Student: The target is a DUF448 domain-containing protein from an Actinomycetes bacterium, possibly just one domain of it. The site spans helices and nearby loops, and the binder is an antibody Fv.

Target: MKAVRTCIGCRSRDERDLLTRVVLAGNTVVVDSSATAPGRGAWVHPTTDCVKNAISRGGLSRSFRRSGPFDSGGLLAHITTEKVEG

Starting design: VH: QVQLQQSGPRLVRPSQTLSLTCAISGDSITNEDVYWSWIRQSPSRGLEWLGRTFYLQIWFNDYAVSVKSRITVNPDTSRNQFTLQLNSVTPEDTALYYCAREKVAKPLRPSSYFDYWGQGTLVTVSS VL: QSALTQPASVSGSPGQSITISCTGTSSEIGKGNNVNWYQQHPDKAPKVLLYEVSKRPSGVSSRFSGSKSGNTASLTISGLQAEDQADYHCSSRAIRNGWVFGGGTKLTVL

Computed backbone of the complex, before any changes:
């Protein structure tokens, strides 16, 4: 059984390999592609819906235990133009 | 009260660019709670989602893998409308094209549906 | 693999109940809650009947209900009426950011 994490966008659990780890650098939300960066991290499905919901509906603040606003445009840009063939 | 009114040419020659416009009334194209999509329908493929544009502080796009090399969806905030451009068309792109608003239904568990649709534009790709 | 699977046609008599199936993958239907149903009358744009498997937007009759089991979602129309004669489409999320639709089901009311 692979490790599972909770997506901060949809609040569903999934295999960590299917999720993207993000961390804070100051107030900037940064994608941790290797999932190795130190510090508090959060996990989100790499989908526009989950990332947009995490940004718009307070998932980032809850996960990082900090009030916003956060600079999250880079996270959205990371996932919106990238498609995985199904 | 939201209405989506489509316009654009109904006949396009192969290898050219298909261009359609969707004008929005009763909502703003910068509404952050929705997405603005293009969907097409043909007898051979049924309904097929092509792509969307949306505003969250800045503009973003999502495109279907099947068309992402040929498609552009552009917002126009001054005219409250968005356009579809599909390059290098072939007869396989002949379809009834719709614009549609995708409304997000729940804040904590995202789900969405297409709640308003344009009237449809039948585009024929032929010589 | 490309589209959700629906029967091509179903039929029923006024007053009966009918069910239309929509089968996909685990990621499309089994694990997901973004299964929607659309009704389309001839020469009209689709109109949403159900979202999130079973929820009805305002103005949609309670005769329309939805469910899922495993990788199959179902639309049930009870008390079938002549105006229910239309095409019905299911949809769900594609793997990342898009939508997939079923091939559509033509309902004939006899």
């Amino acid at each position: 059984m692979k490790a599972v994490r909770t997506c901060i966008g949809c609040r569903s659990r999934d295999e960590r390999d299917l999720l993207t780890r993000v961390v804070l650098a100051g107030n900037t939300v940064v994608v941790d592609s290797s999932a190795t960066a130190p510090g508090r991290g959060a996990w989100v499905h790499p989908t526009t819906d989950c990332v947009k919901n995490a940004i718009s509906r307070g998932g980032l603040s809850r996960s990082f235990r900090r009030s916003g606003p956060f600079d999250s445009g880079g996270l959205l840009a990371h996932i919106t133009t990238e498609k995985v063939e199904g | 009260q939201v209405q989506l009114q489509q316009s654009g040419p109904r006949l396009v020659r192969p290898s050219q660019t298909l261009s359609l416009t969707c004008a929005i009334s009763g909502d703003s194209i910068t509404n952050e709670d929705v997405y603005w999509s293009w969907i097409r329908q043909s007898p051979s493929r049924g309904l097929e989602w092509l792509g969307r544009t949306f505003y969250l502080q800045i503009w973003f796009n999502d495109y279907a893998v099947s068309v992402k090399s040929r498609i552009t969806v552009n917002p126009d905030t001054s005219r409250n409308q968005f356009t579809l451009q599909l390059n290098s068309v072939t007869p396989e792109d002949t379809a009834l094209y719709y614009c549609a608003r995708e409304k997000v239904a729940k804040p904590l568990r995202p789900s969405s549906y297409f709640d308003y649709w344009g009237q449809g534009t039948l585009v024929t790709v032929s010589s | 693999q490309s589209a959700l699977t629906q029967p091509a046609s179903v039929s029923g008599s006024p007053g009966q109940s009918i069910t239309i199936s929509c089968t996909g993958t685990s990621s499309e239907i089994g694990k997901g809650n973004n299964v929607n149903w659309y009704q389309q009358h001839p020469d009209k744009a689709p109109k949403v009947l159900l979202y999130e498997v079973s929820k009805r937007p305002s103005g949609v009759s309670s005769r329309f209900s939805g469910s899922k089991s495993g990788n199959t979602a179902s639309l049930t129309i009870s008390g079938l009426q002549a105006e229910d004669q239309a095409d019905y489409h299911c949809s769900s999320r594609a793997i990342r950011n898009g939508w997939v639709f079923g091939g559509g089901t033509k309902l004939t009311v006899l």

Tutor: Every structure and change in binding here comes from computation, and none is measured. Binder residues are marked HC or LC for heavy or light chain and numbered sequentially along each; unmarked residues are the target's.

Student: What does HC L56F do? That CDR-H2 leucine rests against I55 and L76.

Tutor: It is predicted to be tolerated, and the start remains the current lead. The ring also reaches K52 and S56, but the pose shifts and HC Y35 and HC F60 lose some packing, perhaps cancelling any gain.

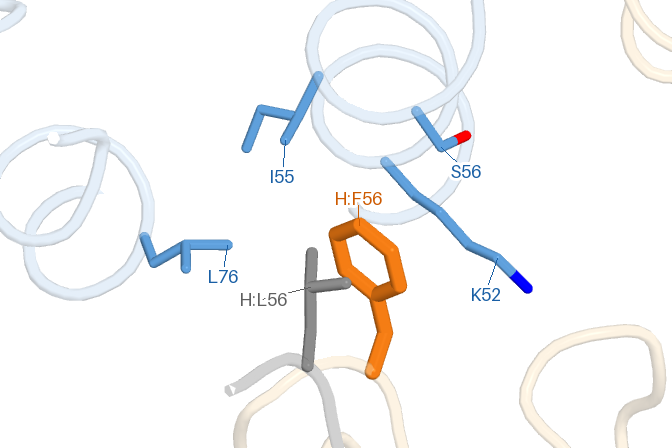
HC L56F beside K52, I55, S56 and L76, with the old side chain gray, the new one orange and target residues blue. Each close-up shows one of several predicted models, with close polar atoms joined by dashes; the text follows the consensus of the predictions, so the two can differ.

Student: And HC P110L/LC R93F? The CDR-H3 proline sits against C10, D49 and N53, while the CDR-L3 arginine forms a salt bridge with D49.

Tutor: This mutant is a far poorer predicted binder. It cannot be placed reliably on the target, so there are no contacts to interpret. Losing the charge pair may matter, but this mutant cannot separate the two mutations.

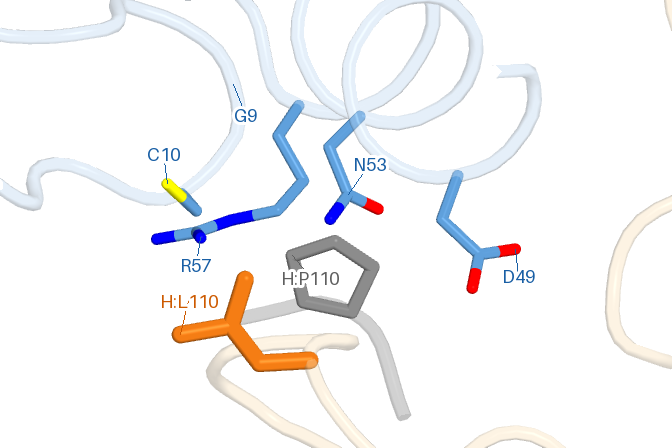
HC P110L with G9, C10, D49, N53 and R57.

Student: What about HC L56F/LC N97L? Besides replacing the leucine on I55 and L76, it removes a CDR-L3 asparagine that touches T47 and hydrogen-bonds to T48 and the backbones of T48 and I79.

Tutor: The pair is predicted to be advantageous and becomes the current lead. HC F56 again covers K52, I55, S56 and L76, while LC L97 only grazes E85 and G86. In the shifted pose, HC R52 hydrogen-bonds to T48, HC F60 meets T48, and HC Q57 meets L76. Since HC L56F alone is neutral, LC N97L seems to matter, perhaps by letting CDR-H2 settle differently, though it may need its partner.

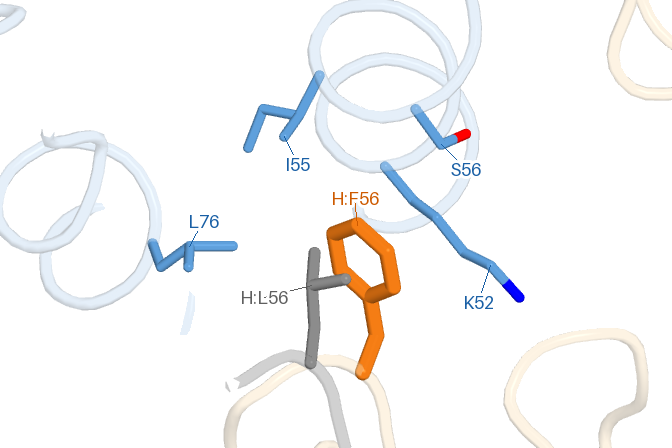
HC L56F in the double mutant, with K52, I55, S56 and L76.

Student: How does HC V104E fare? This CDR-H3 valine just brushes R57.

Tutor: It gives a far better predicted binder and is carried forward. The glutamate forms a salt bridge with K52. HC R109 gains a hydrogen bond to the C10 backbone, although HC Y35 loses its bond to D49. The likely benefit is that a nearly idle side chain now complements a target charge.

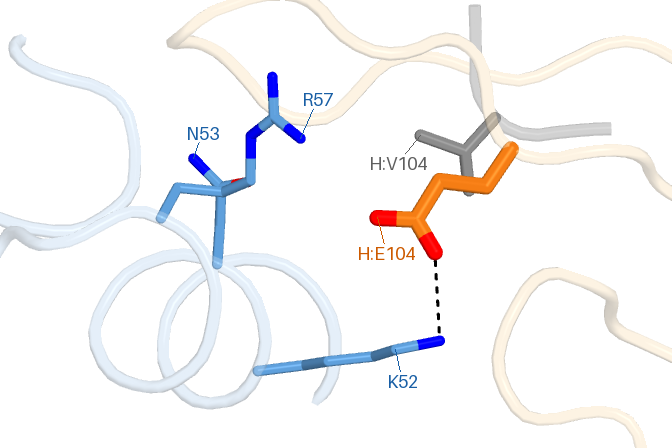
HC V104E with K52, N53 and R57.

Student: HC I58, in CDR-H2, now lies against L76. What happens with HC I58N?

Tutor: That is predicted to be severely damaging. Asparagine finds no lasting contact, HC Q57 leaves L76, and HC F60 loses T48 and I79. A polar residue here probably unsettles the loop's hydrophobic packing.

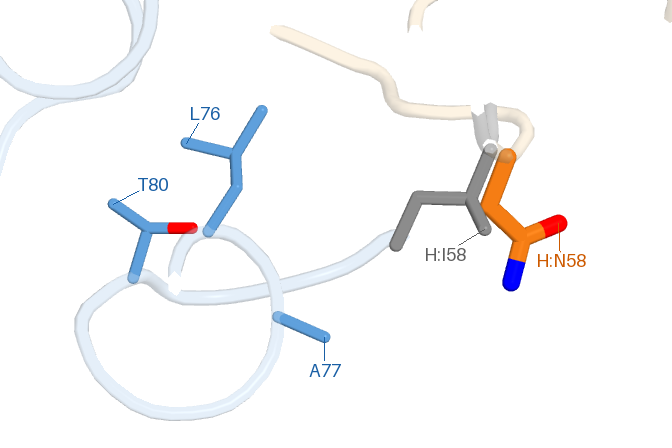
HC I58N with L76, A77 and T80.

Student: What about HC P110I, at the proline touching C10, D49 and N53?

Tutor: It is a poorer predicted binder than the current lead. Isoleucine keeps C10 and N53 but loses D49, and the pose moves. Hydrogen bonds from HC L108 to N53 and HC R109 to C10 disappear, suggesting that proline's rigid ring holds its neighbours in position.

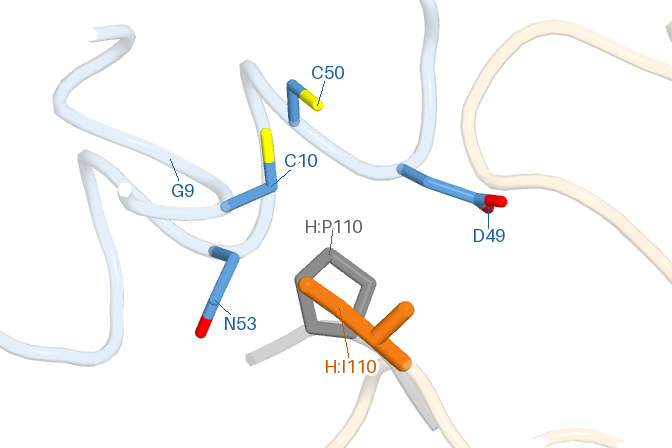
HC P110I with G9, C10, D49, C50 and N53.

Student: And HC P110L alone, replacing that same proline?

Tutor: The predicted damage is large. Leucine retains only D49, and the same neighbouring hydrogen bonds go, despite new loop contacts with N53 and R57. Both replacements suggest that hydrophobic bulk cannot stand in for proline's shape.

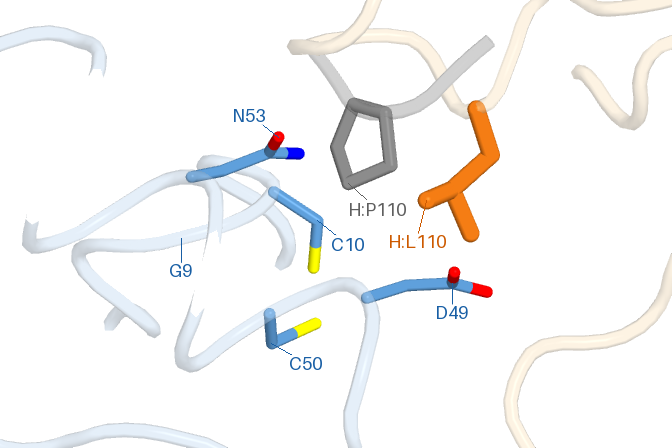
HC P110L with G9, C10, D49, C50 and N53.

Student: In CDR-H1, HC E32 hydrogen-bonds to K52 through its backbone. What does HC E32H change?

Tutor: Predicted binding is about the same, so the current lead stays. Histidine keeps the bond, presumably because a backbone contact asks little of the side chain.

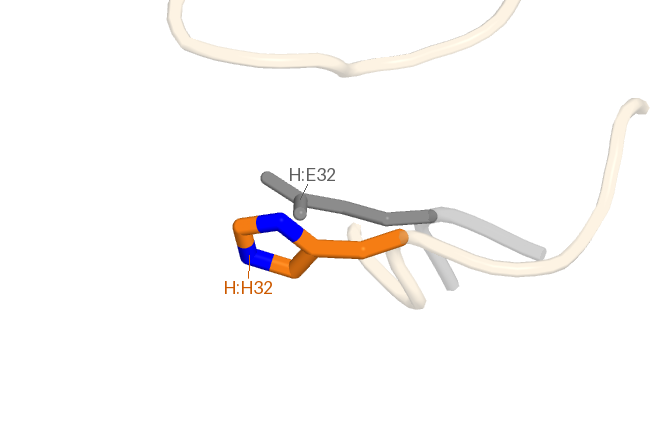
HC E32H, with no target residue near enough to draw.

Student: Consider HC F56K/HC E104Q. The ring contacts K52, I55, S56 and L76, and the glutamate pairs with K52.

Tutor: Together they are predicted to be strongly damaging, and no trustworthy pose emerges. Plausibly, lysine brings positive charge near K52 just as glutamine removes its negative partner, but neither mutation can be blamed individually.

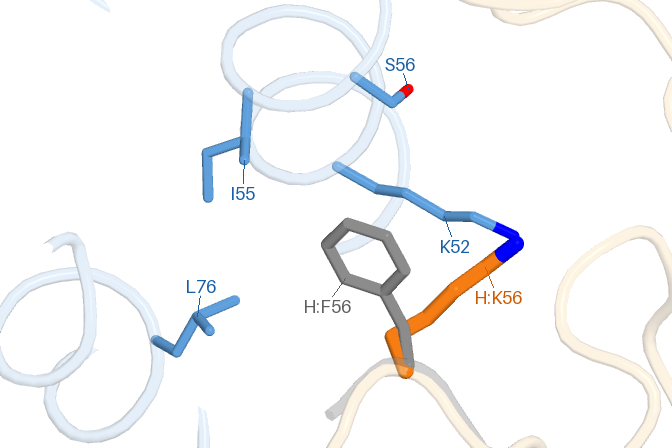
HC F56K laid onto the earlier design's pose, with K52, I55, S56 and L76.

Student: What about LC R93F by itself? The arginine now both leans on D49 and forms a salt bridge with it.

Tutor: The result is a much poorer predicted binder. Phenylalanine still touches D49 but cannot pair with its charge, and HC Y35 comes off K52. This aspartate seems to need a positive partner, beyond simple contact.

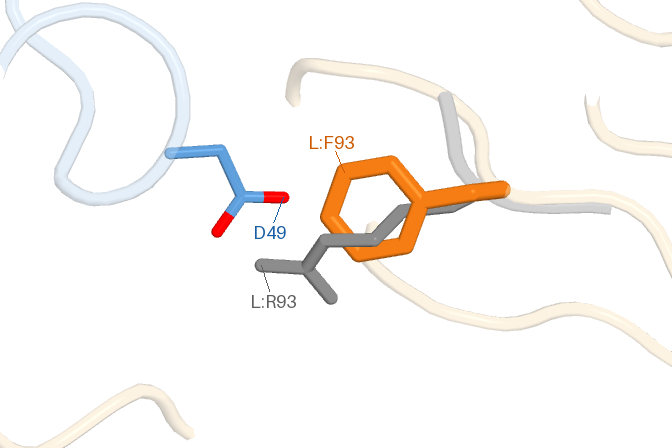
LC R93F beside D49.

Student: And HC K106G/LC R93F? Along with that arginine on D49, it changes a CDR-H3 lysine whose backbone hydrogen-bonds to R57.

Tutor: This too is predicted to be highly damaging. Glycine preserves the backbone bond, but the D49 salt bridge is gone, as is the bond from HC L108 to N53. LC R93F alone does comparable harm, so it probably accounts for the result.

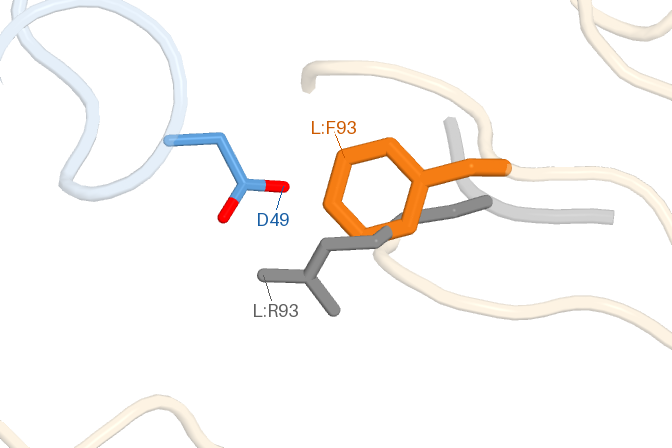
LC R93F in the double mutant, beside D49.

Student: How about HC F60Y/LC R96K? The CDR-H2 phenylalanine nestles among T48, L76, I79 and T80; the CDR-L3 arginine hardly reaches L18.

Tutor: That makes a far poorer predicted binder. The lysine stays marginal, while both HC Y60 and HC I58 lose L76. The added hydroxyl may suit this largely hydrophobic patch badly, although no mutant isolates it.

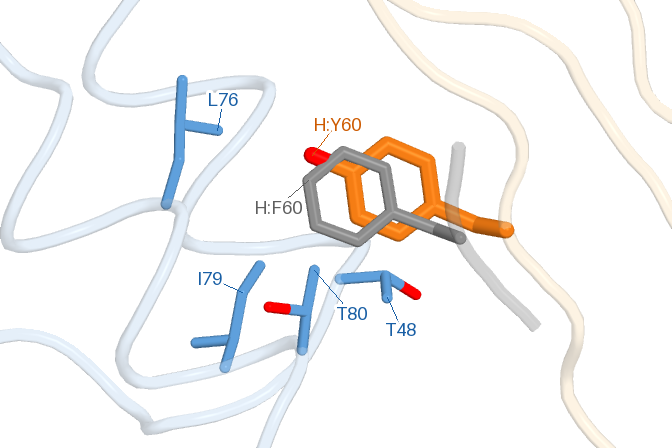
HC F60Y with T48, L76, I79 and T80.

Student: HC F54, also in CDR-H2, presses against T48. What does HC F54N do?

Tutor: It is predicted to be very damaging. Asparagine scarcely reaches T48, which also loses its hydrogen bond with HC R52 and its packing with HC D62. The ring likely supports a whole cluster of contacts around that threonine.

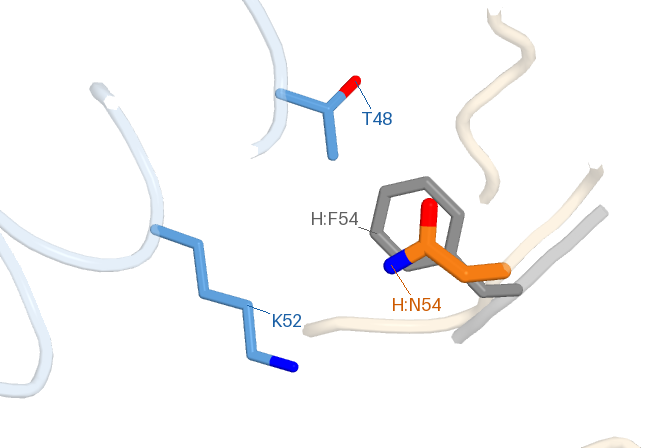
HC F54N with T48 and K52.

Student: What of HC I58V/HC P107E? The isoleucine touches L76, and this CDR-H3 proline skims N53 and R57.

Tutor: The combination is predicted to be tolerated, but is not carried forward. Valine loses L76 and only brushes T80, while the glutamate's backbone hydrogen-bonds to R57. Valine may preserve the loop better than asparagine does, or the two mutations may offset each other.

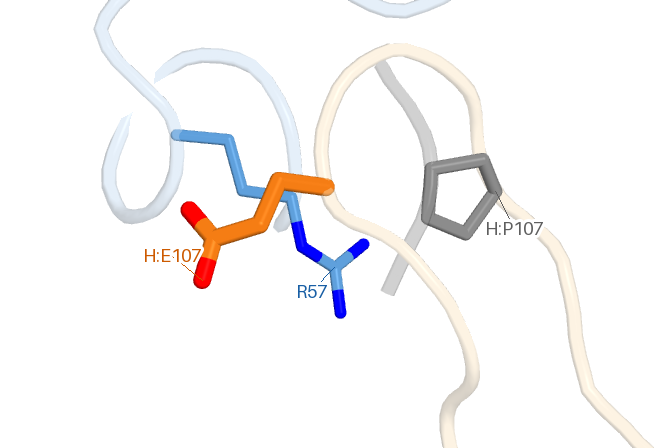
HC P107E beside R57.

Student: And HC K106Y, at the lysine whose backbone bonds to R57?

Tutor: Predicted binding is essentially unchanged, and the current lead stands. Tyrosine makes no persistent target contact, so that bond appears dispensable.

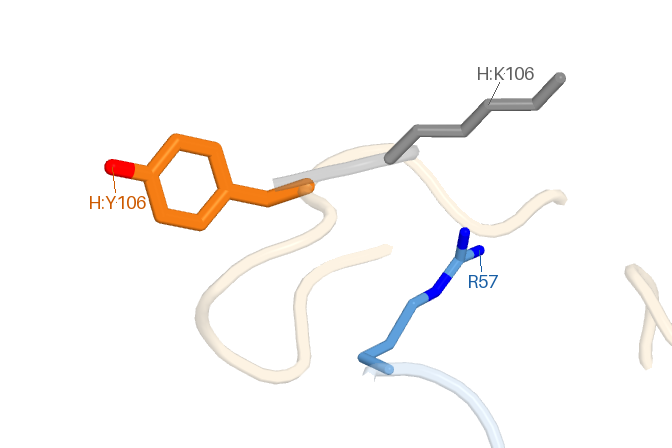
HC K106Y beside R57.

Student: What happens with HC P107S/LC I95L? The proline lightly touches N53 and R57, and the CDR-L3 isoleucine sits against H45.

Tutor: This mutant is a better predicted binder and becomes the current lead. Serine remains at the fringe of N53 and R57, and leucine still meets H45. The contacts do not explain the gain or show which mutation supplies it.

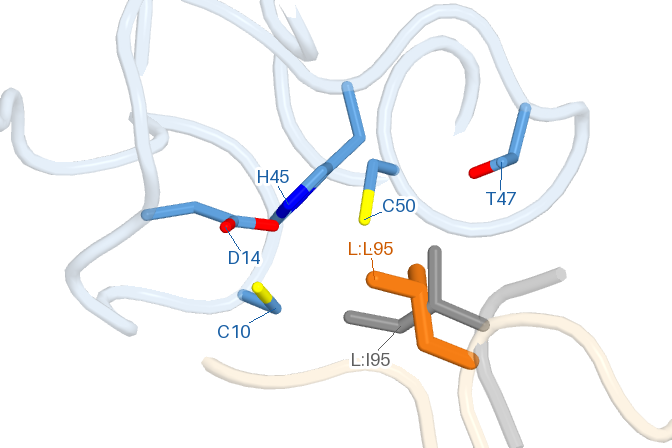
LC I95L with C10, D14, H45, T47 and C50.

Student: Which design ranks best overall?

Tutor: That one, a far better predicted binder than the start. It carries HC L56F/V104E/P107S and LC I95L/N97L.

Final design: VH: QVQLQQSGPRLVRPSQTLSLTCAISGDSITNEDVYWSWIRQSPSRGLEWLGRTFYFQIWFNDYAVSVKSRITVNPDTSRNQFTLQLNSVTPEDTALYYCAREKEAKSLRPSSYFDYWGQGTLVTVSS VL: QSALTQPASVSGSPGQSITISCTGTSSEIGKGNNVNWYQQHPDKAPKVLLYEVSKRPSGVSSRFSGSKSGNTASLTISGLQAEDQADYHCSSRALRLGWVFGGGTKLTVL

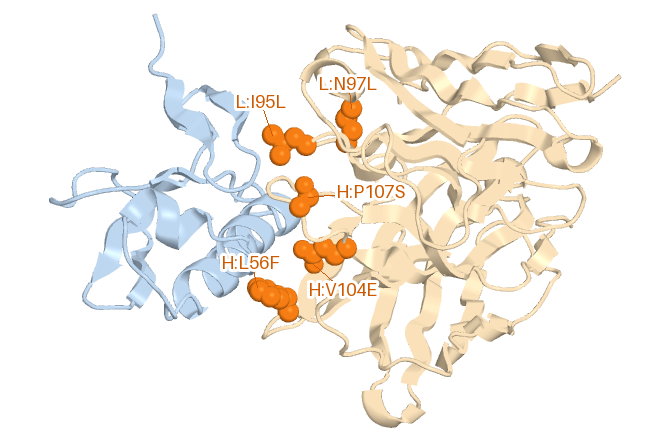
The whole final complex, target pale blue and binder pale orange, with side chains that differ from the start as orange spheres.

Student: So what does this target want from a binder?

Tutor: The predictions favor opposite charges for two helical residues: arginine at LC 93 for D49, which also pairs with HC R52, and glutamate at HC 104 for K52. They favor a nonpolar CDR-H2 face, with HC F54 on T48, HC I58 on L76, and HC F60 across T48, L76, I79 and T80. HC F56 extends that face, with a gain seen only alongside LC L97. Proline is preferred at HC 110, while HC 32 and HC 106 appear more permissive.

They argue against removing those charge pairs, putting polar groups into the CDR-H2 patch, or exchanging HC P110 for a bulkier aliphatic residue.